# Redesigning a minibinder against a bacterial Pleckstrin homology domain-containing protein

Target sequence: MFTIPVGDLINSYDGDSKIFSFDGEVFDGFYEDLKFLKPLLFTIKLIVIEDGIHGIFTNFSTEVSYENKKTGISIPEFERIWKTQIDPLDGDDINLVNTKNMTIDLKNVIREEIIMAFHSQNL

Starting binder: MRDPERTIRRVERIIREARRRYGRPRVRDIARGLLIIIEDIPEEEAEEKFRTFIEVMGDILSPEEIREAIREYARGAPPEIRRILEAFYRAVR

The predicted pose of the binder on its target:
Amino acid sequence: MFTIPVGDLINSYDGDSKIFSFDGEVFDGFYEDLKFLKPLLFTIKLIVIEDGIHGIFTNFSTEVSYENKKTGISIPEFERIWKTQIDPLDGDDINLVNTKNMTIDLKNVIREEIIMAFHSQNL
Amino acid sequence: MRDPERTIRRVERIIREARRRYGRPRVRDIARGLLIIIEDIPEEEAEEKFRTFIEVMGDILSPEEIREAIREYARGAPPEIRRILEAFYRAVR
């Protein structure tokens, strides 16, 4: 799964960080509409900020089947922020720290970035 | 089915938060918003809701920023997505 425990990091000081590398095997069951054809590789640096965690992905690469096409994906760098607080008026923000188990979930972020890259790269 | 009004509010939050954190919404943040609109809102409603989005965001997004994000997203898009993005592009004044 694409879940990172962040409890110790969140309780740390602003600017503190951890680095994780992902070099897993080819995954089944990521999403029905998007399948990995090669192992997904990336490094993510997670940095504590005032209201959450800033994540910087680097050297993101894989090959996917999406919309019945096969495409190599290579993204040098992209970033996201996971917030620790839910705005009650807004409901389900997709980039929130799961405060029940103190994790972040990368799954939807990874899908979004692959789709954007897929459409941008298929010129 | 997703609620289109909730989807537009979600996209608005993403872009206003990007402005708050980075001083301005980045092209990637706008493109992410476009992806969410296209995936969550039925095609027959998408152009109308995009016009609503433009009105709501008019105080923080320029037409040029929106056009740049549309162009970035559309480059490799399949014909059905490109058609939707062309309609969005024409709606930007």

Every structure and outcome here is a computer prediction rather than a laboratory measurement.

## Round 1: Arg13→Gln + Glu72→Arg + Ile81→Phe

Binder Arg13 forms a salt bridge with target Asp90, while Glu72 and Ile81 graze the target's Ser120 and His119. Would one anticipate weaker binding from this variant?

Prediction: Yes, weaker binding is anticipated. The variant has no reliable docked position. Neutral glutamine cannot keep the salt bridge, though any of the changes could be responsible. The starting binder remains the working design.

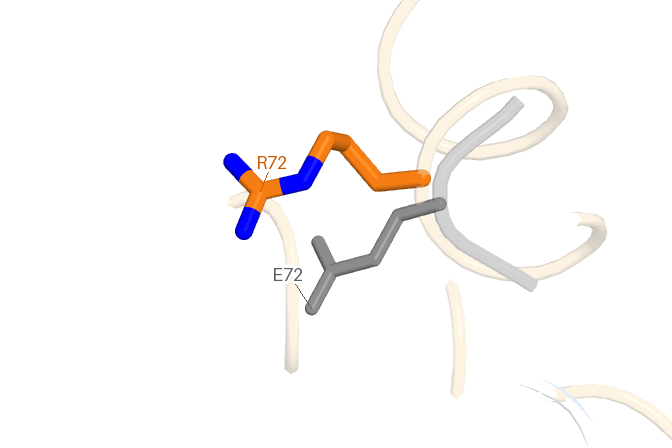
Glu72→Arg overlaid on the earlier pose, old side chain gray and new orange, with no target residue (otherwise blue) near enough to draw. Each close-up shows one of several predicted models, with close polar atoms joined by dashes; the text follows the consensus of the predictions, so the two can differ.

## Round 2: Arg13→Thr + Arg32→Lys + Arg75→Thr

Arg13 pairs with target Asp90, Arg32 bridges to target Glu112 and rests against Arg80 and Met116, and Arg75 meets target Leu123. Does this variant hold on more tightly?

Prediction: Seemingly not; its grip loosens, and it is dropped. Its placement is uncertain. Threonine gives up the Asp90 pairing, and lysine may not replace arginine's broad, flat tip.

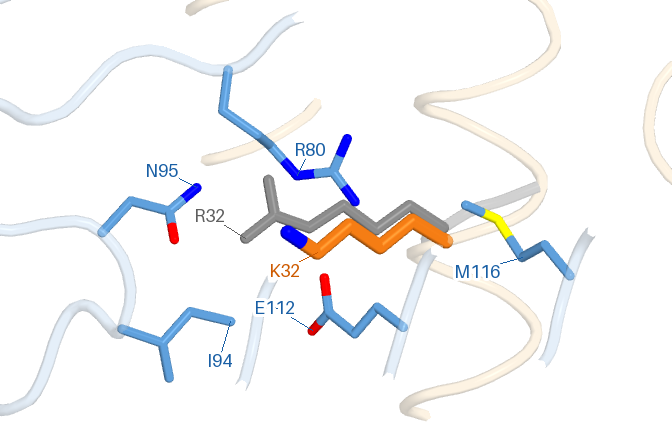
Arg32→Lys overlaid on the earlier pose, near target Arg80, Glu112 and Met116.

## Round 3: Arg19→Val + Ala31→Val + Gly76→Asn

Arg19 has no lasting target contact, Ala31 brushes target Met116, and loop residue Gly76 shares a backbone hydrogen bond with target His119. How well does the changed binder bind?

Prediction: Probably better than before, so it becomes the working design. Val31 nestles against Met116, and Asn76 keeps the backbone bond while adding another hydrogen bond and packing at His119. Both plausibly fill unused space; Val19 makes no steady contact. The binder also shifts, with Arg21 gaining a salt bridge to target Glu79 and Glu17 losing one to target Lys83.

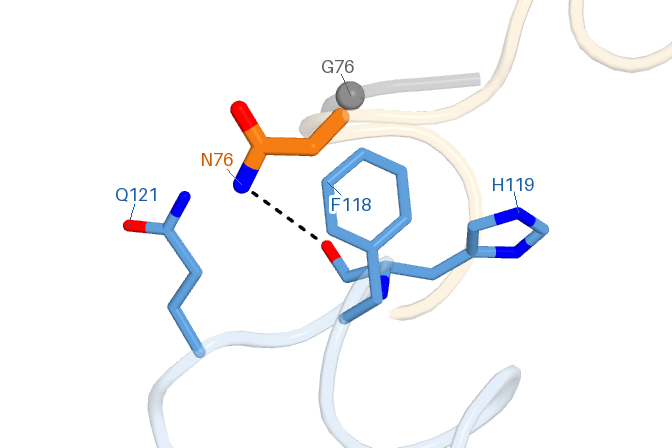
Gly76→Asn beside target Phe118, His119 and Gln121, with the old binder overlaid on the new pose.

## Round 4: Glu72→Asn + Tyr73→Asp + Ile81→Val

Glu72 lies against target Ser120 and Tyr73 against target His119, while binder Ile81 skims the target's Tyr31 and His119. Might this variant be expected to bind more poorly?

Prediction: Yes, much poorer binding is expected, and it is discarded. No convincing complex emerges. Small, charged aspartate probably cannot cover His119 as an aromatic ring does.

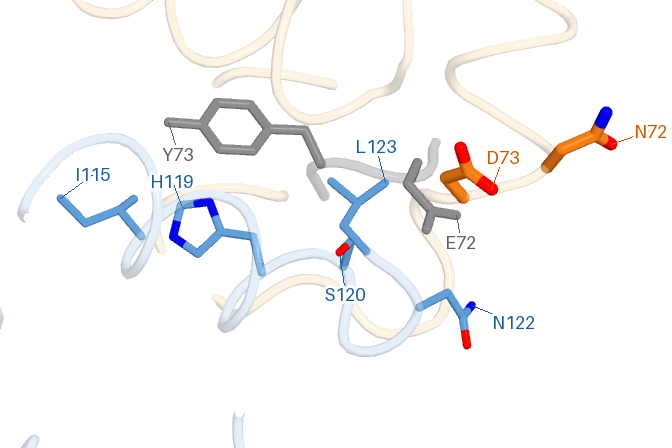
Glu72→Asn + Tyr73→Asp overlaid on the earlier pose, near target His119 and Ser120.

## Round 5: Tyr22→Asp + Glu39→Met

Tyr22 lightly touches target Glu79, and Glu39, on the second helix, forms a salt bridge with target Arg111. Is this variant predicted to bind more tightly than the working design?

Prediction: No; modelled binding is far weaker, so neither change stays. The docking is unresolved. Aspartate could repel Glu79, and methionine offers Arg111 no countercharge.

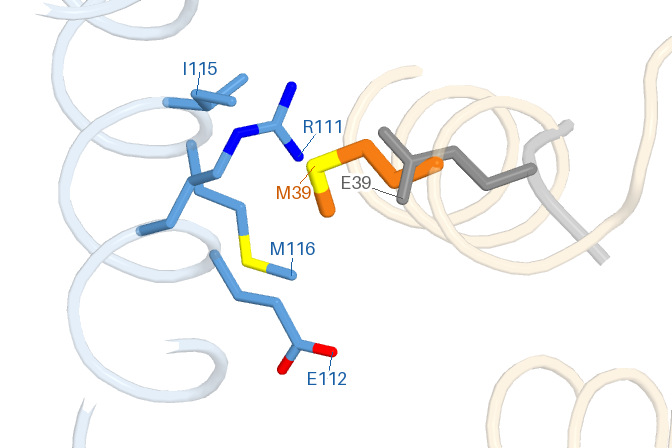
Glu39→Met near target Arg111, Glu112 and Ile115.

## Round 6: Val27→Lys + Glu72→Thr

Val27, on the second helix, makes no steady target contact; Glu72, on the fourth, leans on target Ser120. How does predicted affinity change?

Prediction: Predicted affinity rises sharply, and both changes join the working design. Lys27 and Thr72 both reach Leu123, the target's last residue, and Thr72 still meets Ser120. Lysine's long carbon chain and threonine's methyl group may together hold this nonpolar end in place. Binder Tyr22 also gains a hydrogen bond to target Glu79.

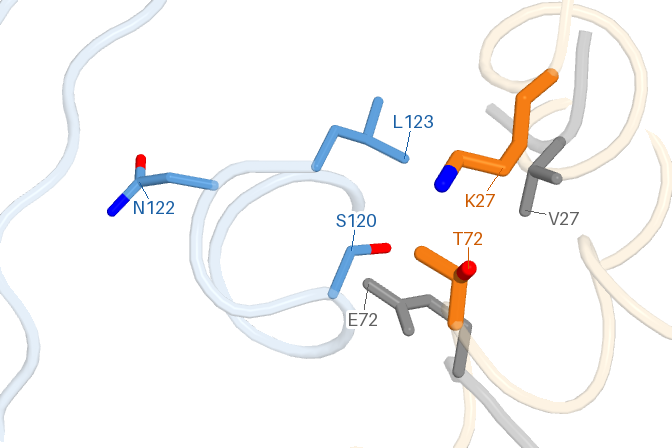
Val27→Lys + Glu72→Thr around target Ser120, Asn122 and Leu123.

## Round 7: Arg32→Ser + Asn76→Tyr

Arg32 pairs with target Glu112 and lies across Arg80 and Met116. Asn76 now hydrogen-bonds to the target's Lys69 and the backbone of Phe118 and His119. Would one anticipate weaker binding?

Prediction: Yes, far weaker binding is anticipated, and the variant is set aside. It cannot be placed with confidence. Serine lacks arginine's reach and charge, and tyrosine may be too bulky for asparagine's bonding network.

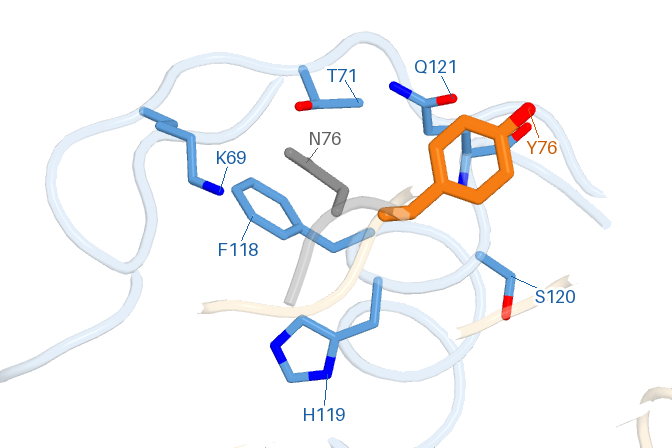
Asn76→Tyr overlaid on the earlier pose, near target Lys69, Phe118 and His119.

## Round 8: Met57→Ser + Arg75→Ala

Met57, on the third helix, has no lasting target contact. Arg75 hydrogen-bonds to the backbone of target Ser120 and rests against Ser120 and Gln121. Does this variant hold on more tightly?

Prediction: Seemingly yes, and both changes carry forward. Ala75 still meets Gln121, Asn76 picks up a bond to the Ser120 backbone, and Thr72 loses touch with Ser120. A smaller side chain may let the target's tail settle, though an indirect effect of Ser57 is possible.

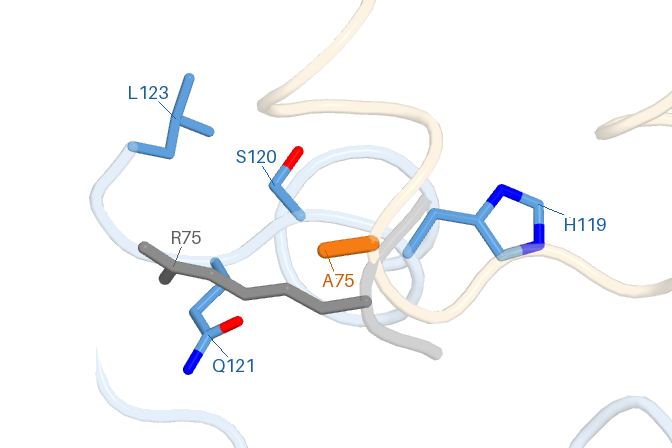
Arg75→Ala beside target Ser120 and Gln121.

## Round 9: Arg6→Phe + Arg21→Lys

On the first helix, Arg6 lies against target Asp90 and Gly91, and Arg21 grazes the target's His54, Glu79 and Ile81. How well does the changed binder bind?

Prediction: Probably much less well, so the working design stands. No dependable arrangement appears. Phenylalanine may suit this acidic patch poorly, but such modest contacts do not fully explain the drop.

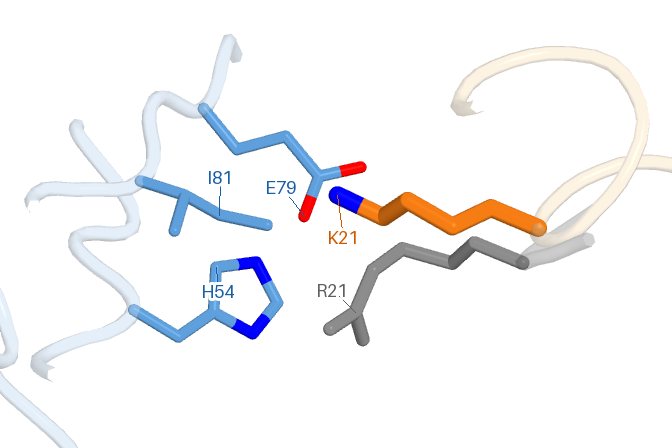
Arg21→Lys near target His54, Glu79 and Ile81.

## Round 10: Arg32→Ala + Tyr73→Trp

Arg32 still bridges to target Glu112 and covers Met116; Tyr73 both packs against and hydrogen-bonds to target His119. Might poorer binding be expected?

Prediction: Yes, much poorer binding is expected, and the pair is rejected. The binding position is unclear. Alanine removes the salt bridge, while tryptophan is larger than tyrosine and lacks its hydroxyl.

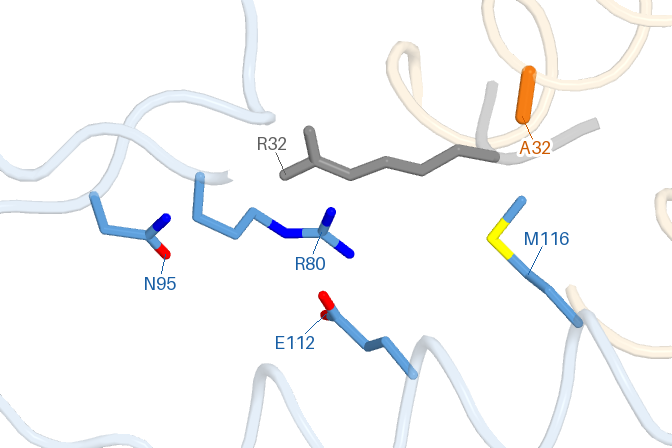
Arg32→Ala near target Arg80, Glu112 and Met116.

## Round 11: Thr72→Arg + Tyr73→Leu

Thr72 shares a backbone hydrogen bond with target Gln121 and touches Leu123, while Tyr73 holds target His119. Is tighter binding predicted?

Prediction: No; computed binding is far weaker, and neither change is kept. The complex is poorly defined. Arginine may crowd the target's tail, and leucine cannot reproduce tyrosine's ring or side-chain hydrogen bond.

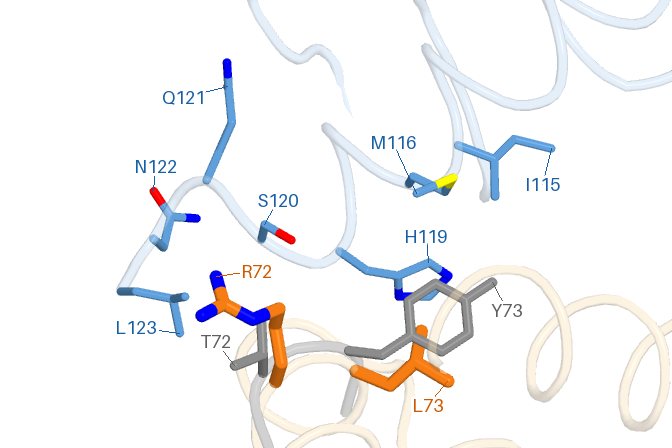
Thr72→Arg + Tyr73→Leu near target His119, Gln121 and Leu123.

## Round 12: Ser57→Phe + Thr72→Glu

Ser57 makes no steady target contact, and Thr72 engages target Gln121 and Leu123. What happens to predicted affinity?

Prediction: Predicted affinity falls steeply, leaving the working design as it was. Glu72 only skims the target's tail, the Gln121 bond disappears, and binder Asn76 loses its bond to target Ser120. Phe57 stays out of contact, so the evidence suggests, without proving, that threonine fits position 72 better than the original glutamate.

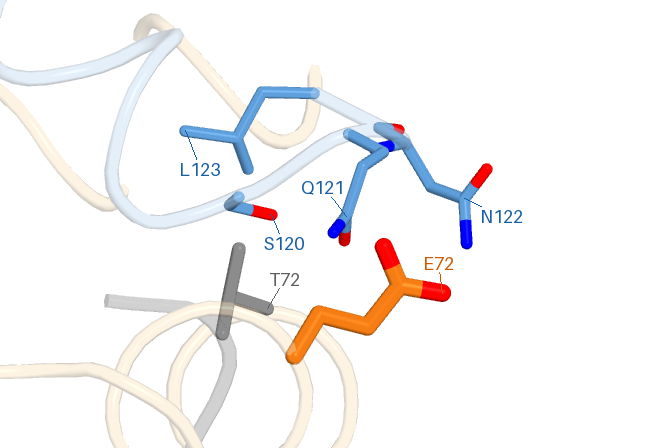
Thr72→Glu beside target Ser120, Gln121, Asn122 and Leu123.

## Round 13: Arg10→Lys + Arg13→Ala

Arg10 forms salt bridges with target Asp93 and Glu112 and touches Ile94; Arg13 pairs with target Asp90. Would one anticipate weaker binding?

Prediction: Yes, far weaker binding is anticipated, so both arginines stay. The variant finds no clear seat. Alanine loses the charge, and lysine may struggle to span two acidic groups.

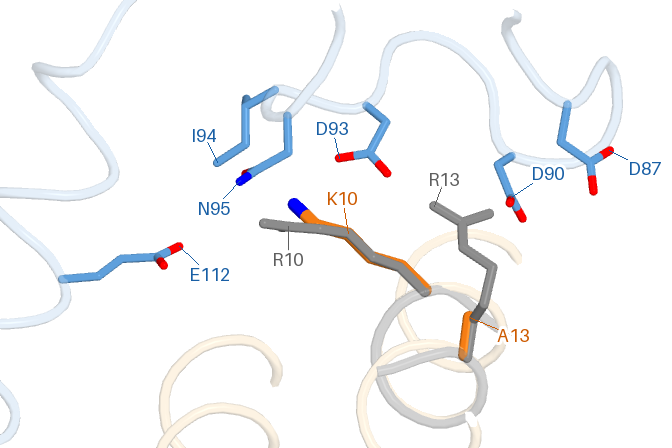
Arg10→Lys + Arg13→Ala overlaid on the earlier pose, near target Asp90, Asp93 and Glu112.

## Round 14: Arg21→Phe + Glu39→Tyr

Arg21 brushes the target's His54, Glu79 and Ile81, and Glu39 pairs with target Arg111. Does this variant hold on more tightly?

Prediction: Seemingly not; its grip loosens greatly, and it is dropped. The binder docks differently. Phe21 settles against all three neighbors and shares a backbone hydrogen bond with target Ile81, but Tyr39 has no lasting partner. The new packing may not repay the lost salt bridge.

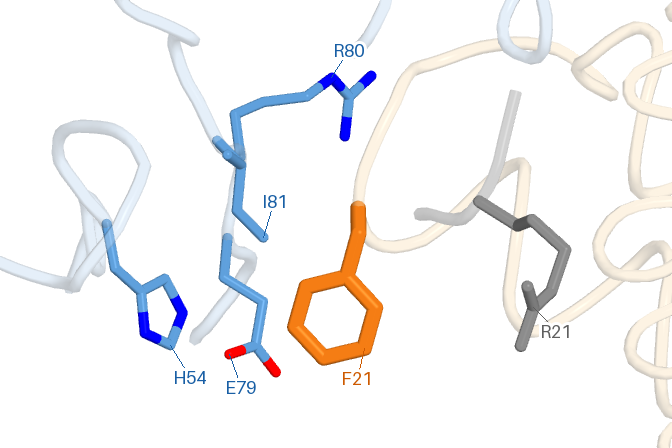
Arg21→Phe beside target His54, Glu79 and Ile81, with the old binder overlaid on the new pose.

## Round 15: Arg6→Lys + Glu39→Asp

Arg6 rests on target Asp90 and Gly91, and Glu39 bridges to target Arg111. How well does the changed binder bind?

Prediction: Probably about as well as before, so the working design is retained. Lys6 only grazes target Asp92, Asp39 keeps the Arg111 bridge, and binder Leu35 gains contact with target Ile115. Charge seems to matter more than exact length here.

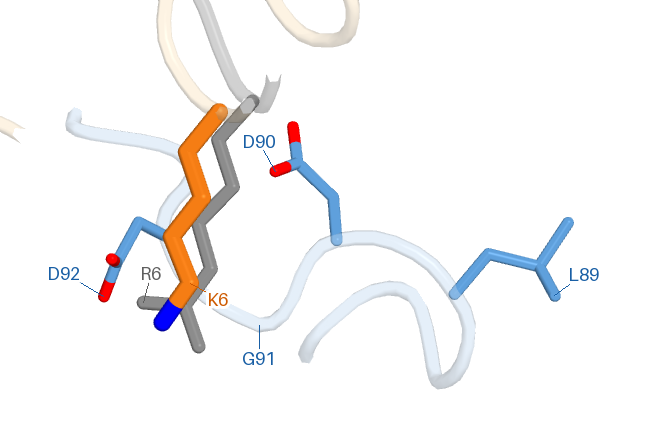
Arg6→Lys near target Asp90, Gly91 and Asp92.

## Round 16: Lys27→Leu + Val31→Phe + Asn76→Glu

Lys27 hydrogen-bonds to the backbone of target Asn122 and touches Leu123. Val31 meets target Met116 and Leu123, and Asn76 bonds to the target backbone at His119 and Ser120. Might poorer binding be expected?

Prediction: Yes, much poorer binding is expected, and the changes are discarded. No trustworthy docking emerges. Leucine and glutamate lose side-chain hydrogen-bond donors, and phenylalanine may overfill valine's space.

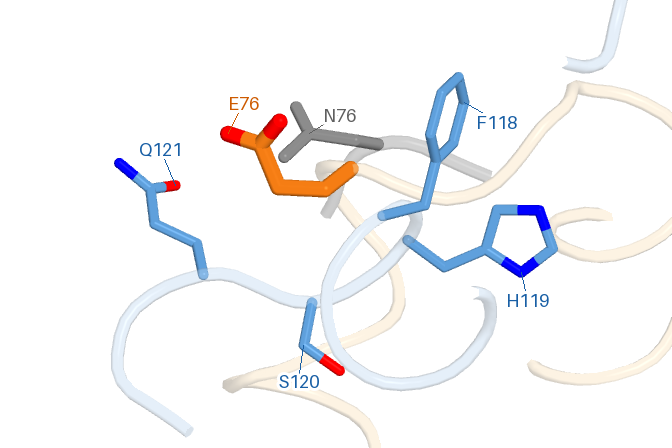
Asn76→Glu overlaid on the earlier pose, near target His119, Ser120 and Gln121.

## The final design

The best design comes from round 8 and carries Arg19→Val + Val27→Lys + Ala31→Val + Met57→Ser + Glu72→Thr + Arg75→Ala + Gly76→Asn. It has a confidently modelled interface and is predicted to bind far better than the start.

Final sequence: MRDPERTIRRVERIIREAVRRYGRPRKRDIVRGLLIIIEDIPEEEAEEKFRTFIEVSGDILSPEEIREAIRTYAANAPPEIRRILEAFYRAVR

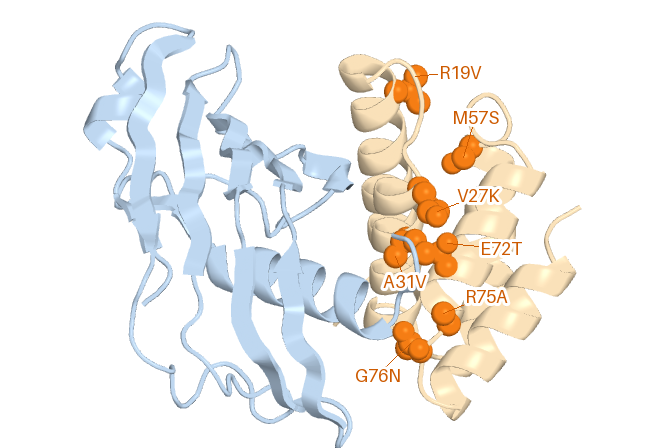
The final complex, target pale blue and binder pale orange, with changed side chains as orange spheres.

## What this target wants

Changes always came in groups, so lessons about single positions are inferences.

The predictions favor complementary charges on the binder's first two helices: arginines at 10, 13 and 32 facing the target's Asp90, Asp93 and Glu112, and glutamate or aspartate at 39 facing its Arg111. Position 6 tolerates lysine.

They also favor a close fit around the target's final helix and tail. Binder Val31 covers target Met116, Lys27 and Thr72 flank Leu123, Tyr73 holds His119, small Ala75 sits against Gln121, and Asn76 hydrogen-bonds to the backbone.

They argue against replacing those three arginines or Tyr73, removing the negative charge at 39, putting long charged side chains at 72, or adding bulk beyond valine at 31 and asparagine at 76.